# Designing a minibinder against an AspBHI N-terminal domain

How does a small protein grip a surface that mixes charged groups, greasy side chains and bare backbone? Hydrophobic patches benefit from being covered, but polar groups need new partners when they lose their water. That is the problem posed by this site on a restriction endonuclease AspBHI N-terminal domain-containing protein from Bacteroidota.

Target sequence: MDKVIQFESLKDSDLIKGATYKGGRIPNLSSEPISKLLPVGNQSGIRFSGSSLSPKLIVLYTTFKDNDWPDELISNKVIYYGDNKSPGKEIHDLPGNQVLRSIFNNFYLKKEYPLILLFSKGLAGFDRIFHGVLKPGYNGLNEMEDLIAVWKTKKEERFQNYKAVFTILPTEIVKRKDIESLIK

Starting minibinder: MEIGEDADFASKEAMLERGKSLKAELERLSGGKLTPSFRLEIDEDAYFLTVFFGKDEFRYRAPRD

The 65-residue binder pairs its second strand with the target's backbone at A149 and W151, while its first helix lies against the target's E143, M144 and E145. Below, residues numbered up to 65 are the binder's, and higher numbers are the target's. All structures and outcomes here come from a predictive model, with no binding measured. Each candidate is built on the running best, initially the starting design.

Candidate 1. Here L to Y at position 16 sharply lowers predicted binding. L16, in the first helix, rests against the target's M144 and E145, and with tyrosine the model cannot place the binder reliably. The larger ring may not fit, and leucine stays.

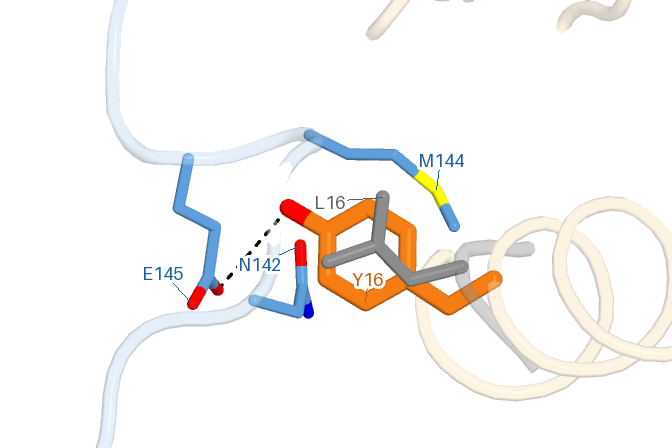
L to Y at position 16 beside target N142, M144 and E145, with the old side chain gray, the new one orange and target residues blue. Here and below, any dashes link polar atoms that lie close in one sampled model; the description keeps to bonds found in a majority of the models.

Candidate 2. R to F at position 39 is predicted to be beneficial for binding. The arginine, on the second strand, only grazes the target's H92, A149 and Q160, whereas phenylalanine settles against A149 and Y162. Covering that hydrophobic patch seems to outweigh the loss of a salt bridge between binder K23 and target E143. This becomes the running best.

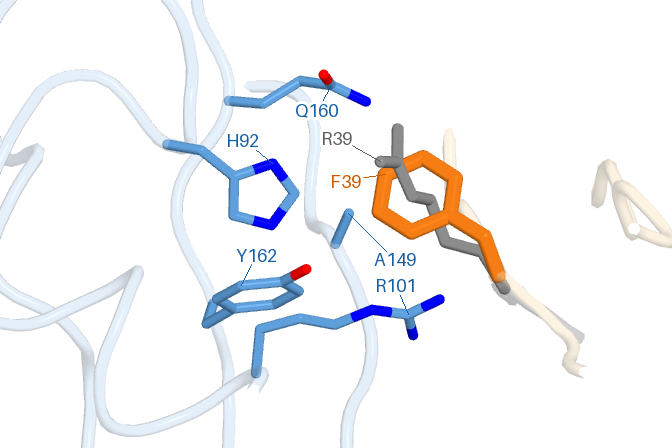
R to F at position 39, with target H92, A149, Q160 and Y162.

Candidate 3. If the binder is given E to F at position 44, it is expected to bind about as well as before. Neither residue at this loop position holds a lasting contact, so the ring apparently has nothing to cover. Elsewhere, K23 regains E143, while K23 and F38 leave the target's Y108. The mutation is not kept.

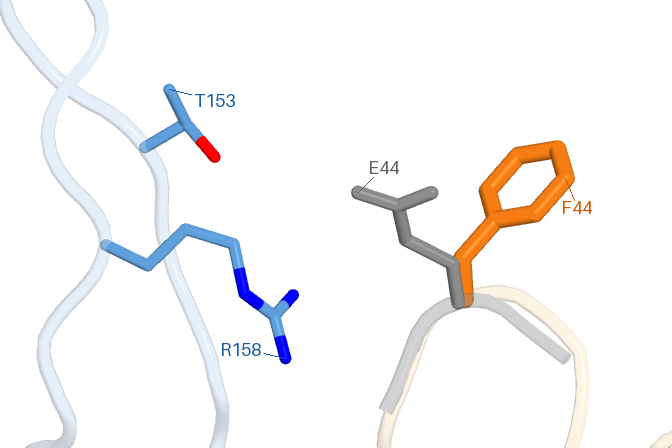
E to F at position 44, with target T153 and R158.

Candidate 4. The forecast for F to E at position 38, F to V at position 39 and E to D at position 41 is a major setback. The original trio touches the target's Y108, M144, A149 and Y162, and hydrogen-bonds to R101, W151 and Q160. The variant has no dependable bound structure. Removing two rings and shortening an acid could each hurt, and all three mutations are dropped.

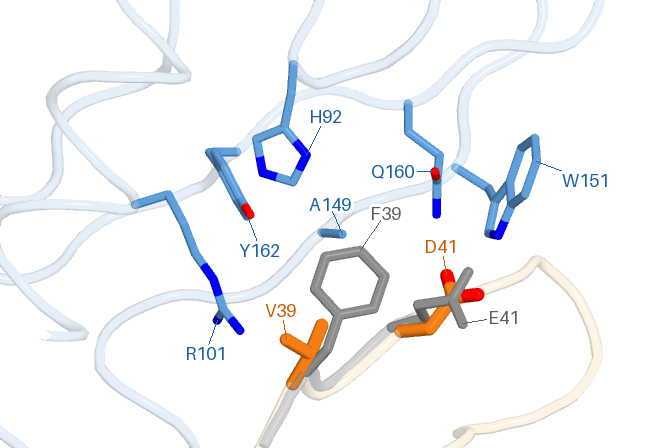
F to V at position 39 and E to D at position 41, laid onto the earlier design's pose, with target A149, W151, Q160 and Y162.

Candidate 5. Modeling suggests that with K to E at position 20, S to T at position 37 and E to I at position 41, the binder loses much of its affinity. No convincing complex emerges, and the set is discarded. K20 and S37 only brush the target, while E41 makes hydrogen bonds to W151 and Q160 that an isoleucine side chain cannot. That makes position 41 the natural suspect, though its effect is not isolated.

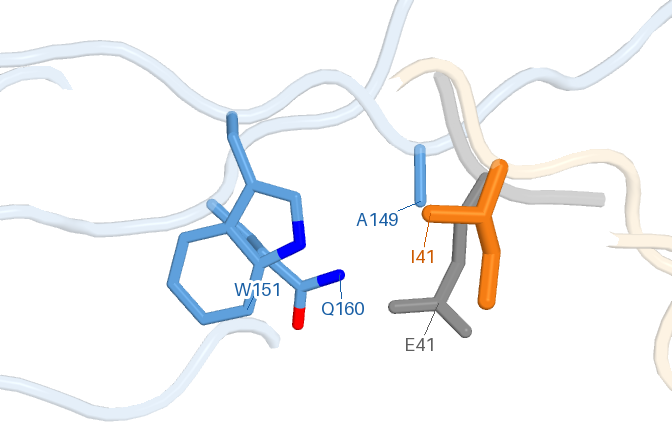
E to I at position 41, with target A149, W151 and Q160.

Candidate 6. Once I to T at position 42 is made, the predicted interaction is roughly preserved. Threonine keeps the backbone hydrogen bonds to A149 and W151 and the contact with I148, and adds V150, while binder D43 loses its salt bridge to R158. Both side chains are beta-branched and suit a strand, which may explain the tolerance. The running best is unchanged.

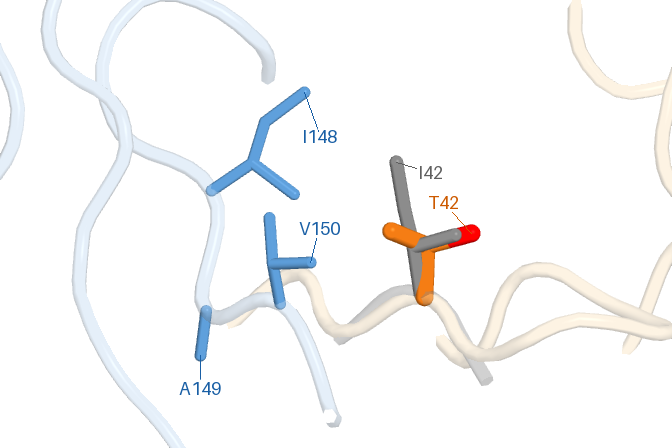
I to T at position 42, with target I148, A149 and V150.

Candidate 7. Here F to L at position 38 greatly lowers expected binding. F38 lies against the target's Y108 and M144, with its backbone hydrogen-bonded to R101. With leucine, the binder's placement becomes uncertain. Hydrophobicity alone seems insufficient without the ring's broad face, so F38 remains.

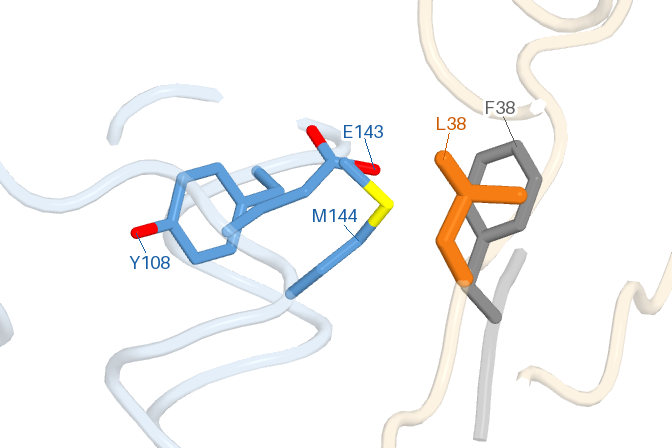
F to L at position 38, with target Y108, E143 and M144.

Candidate 8. Combining K to Q at position 20, L to P at position 40 and D to Y at position 43 is predicted to be very detrimental to binding. Q20 leans on M144, and P40 exchanges E145 for M144. Y43 stays on W151 but trades the R158 salt bridge for packing and a hydrogen bond. Nearby, F38 loses R101 and Y108. Proline keeps a backbone bond to A149, yet it has no amide hydrogen and may distort the strand. The cause cannot be singled out, and none is kept.

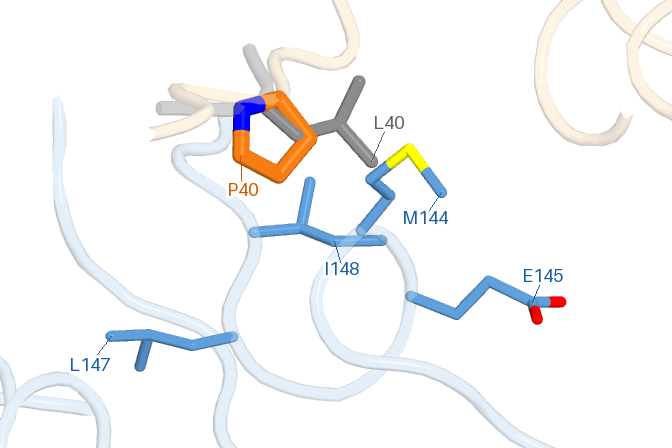
L to P at position 40, with target M144, E145, L147 and I148.

Candidate 9. If the binder is given L to R at position 16, F to I at position 39 and L to W at position 49, it is expected to bind far worse. Both leucines touch the target's M144, and F39 covers A149 and Y162. The model finds no trustworthy arrangement for the variant. Charge and bulk around the methionine could be responsible, as could the missing ring. The running best stands.

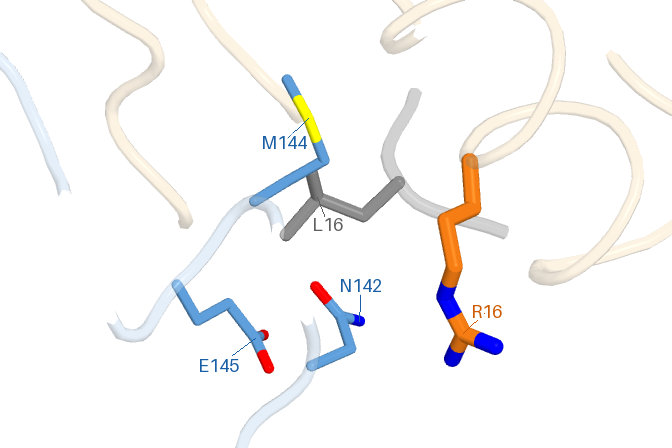
L to R at position 16, with target N142, M144 and E145.

Candidate 10. The prediction for I to Q at position 42 is an improvement. Glutamine retains I148 and the backbone pairing and adds V150, while D43 loses its bridge to R158. Threonine produces those same changes without a gain, so these contacts do not explain the difference. Q42 joins F39 in the running best.

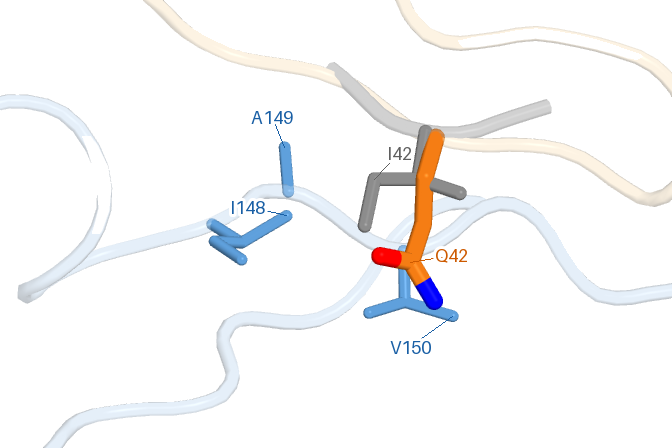
I to Q at position 42, with target I148, A149 and V150.

Candidate 11. Modeling suggests that with K to M at position 20, E to D at position 44 and F to L at position 48, the binder gains affinity. Where lysine skims M144, methionine nestles against both E143 and M144. Position 44 now bridges to R158 with either acid, and position 48 has no stable contact either way. D43 recovers its bridge and K12 adds packing against E145, although Q42 loses I148 and V150. Methionine's flexible, nonpolar chain plausibly helps, but the credit belongs to the set. All three are carried forward.

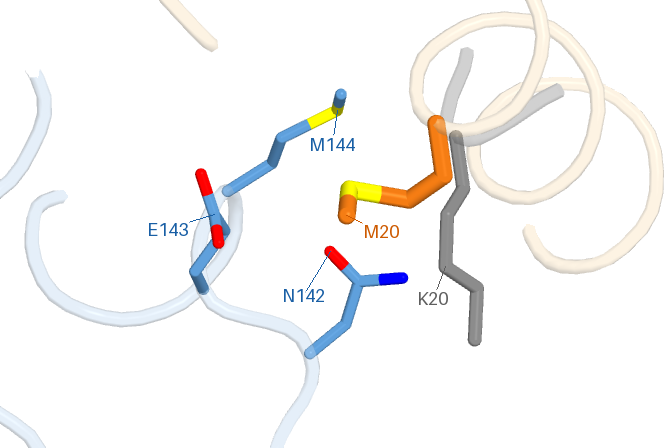
K to M at position 20, with target N142, E143 and M144.

Candidate 12. Once L to Q at position 16, F to M at position 39 and D to E at position 44 are made, the modeled interaction is badly undermined. Q16 hydrogen-bonds to N142 and keeps M144 but loses E145. M39 leaves A149 and Y162 for I91, and E44 does not hold R158. Poorer hydrophobic coverage at two places is a reasonable guess at the cause. The set is rejected.

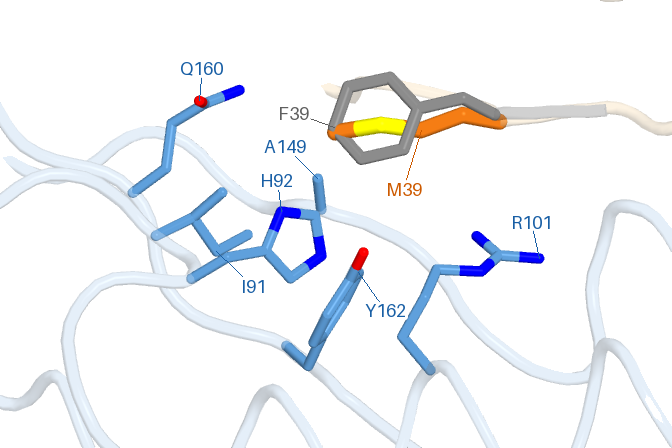
F to M at position 39, with target I91, A149 and Y162.

Candidate 13. Here K to R at position 12, K to E at position 23 and D to Y at position 43 together lower predicted binding steeply. R12 preserves the bridge to E145. E23, now carrying the same charge as its former partner E143, lies against Y108 and L109 instead, and Y43 keeps W151 but loses R158. The L16 contact with M144 and the E41 bond to W151 also disappear. Broken charge pairing probably contributes, and none is retained.

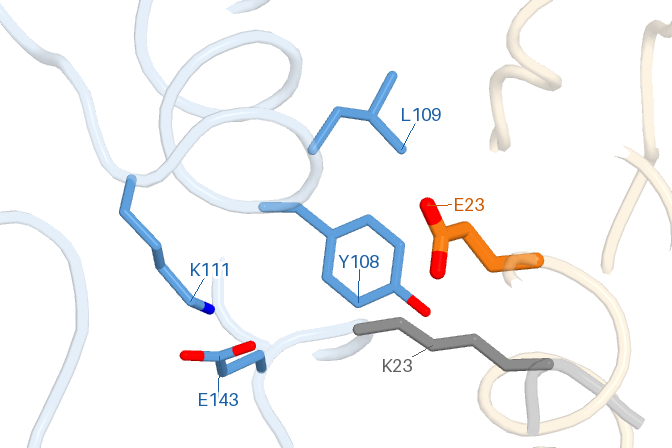
K to E at position 23, with target Y108, L109 and E143.

Candidate 14. D to L at position 44 is expected to be neutral for binding. Leucine gives up the salt bridge to R158 and finds no regular partner. Binder D43 still pairs with that arginine, which may make a second acid dispensable. The running best keeps D44.

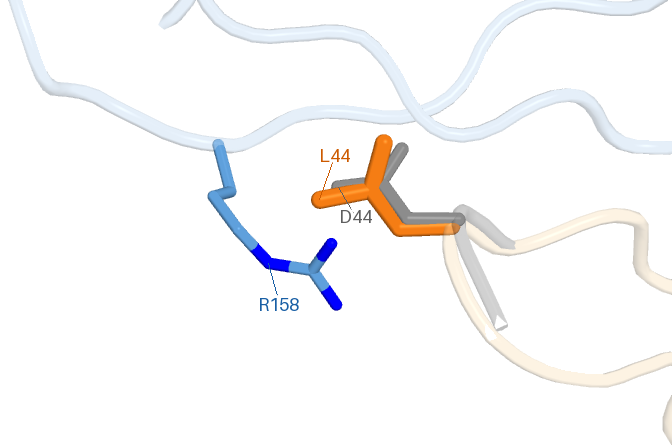
D to L at position 44, with target R158.

Candidate 15. If the current running best is given F to L at position 38, it is predicted to bind worse. Leucine still touches M144, but the backbone hydrogen bond to R101 is gone. New contacts from L40 to M144 and Q42 to V150 apparently do not compensate. The penalty is milder than in candidate 7, but again suggests that the ring helps seat the strand. F38 stays.

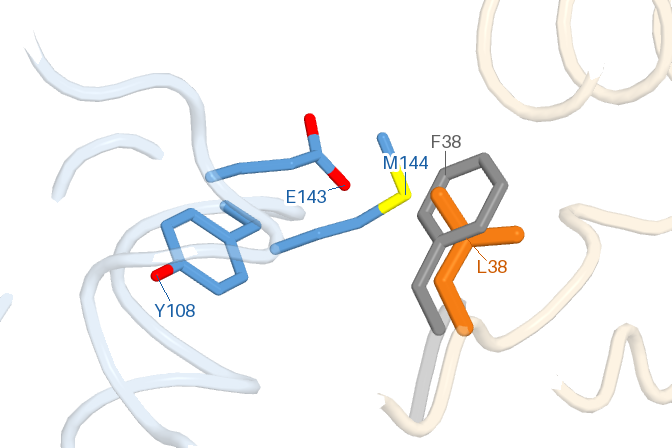
F to L at position 38, with target Y108, E143 and M144.

The best design overall is candidate 11, which carries M20, F39, Q42, D44 and L48. It is predicted to bind far better than the start, with a confidently modeled interface.

Final sequence: MEIGEDADFASKEAMLERGMSLKAELERLSGGKLTPSFFLEQDDDAYLLTVFFGKDEFRYRAPRD

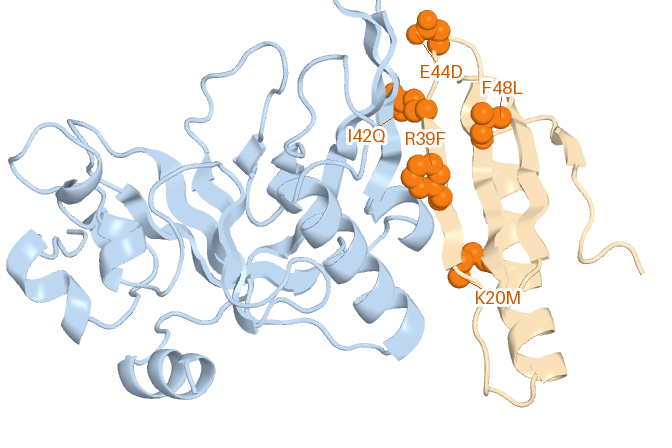
The final complex, with the target pale blue, the binder pale orange and side chains that differ from the start as orange spheres.

For this target, the predictions favor a binder strand that pairs with A149 and W151 through the backbone at positions 40 and 42, with leucine at 40 and glutamine the best residue tried at 42. They favor phenylalanine at both 38, against M144, and 39, over A149 and Y162. Nonpolar L16, M20 and L49 gather around the target's M144. Polar partners complete the interface: K12 and K23 for E145 and E143, E41 for W151 and Q160, and D43 for R158, though these are only tested in combination. Position 44 is forgiving.

The predictions argue against tyrosine at 16 and leucine at 38. With less certainty about individual causes, they also discourage polar residues at 16, losing the ring at 39, proline at 40, extra bulk at 49, and replacing the charged partners at 23, 41 and 43.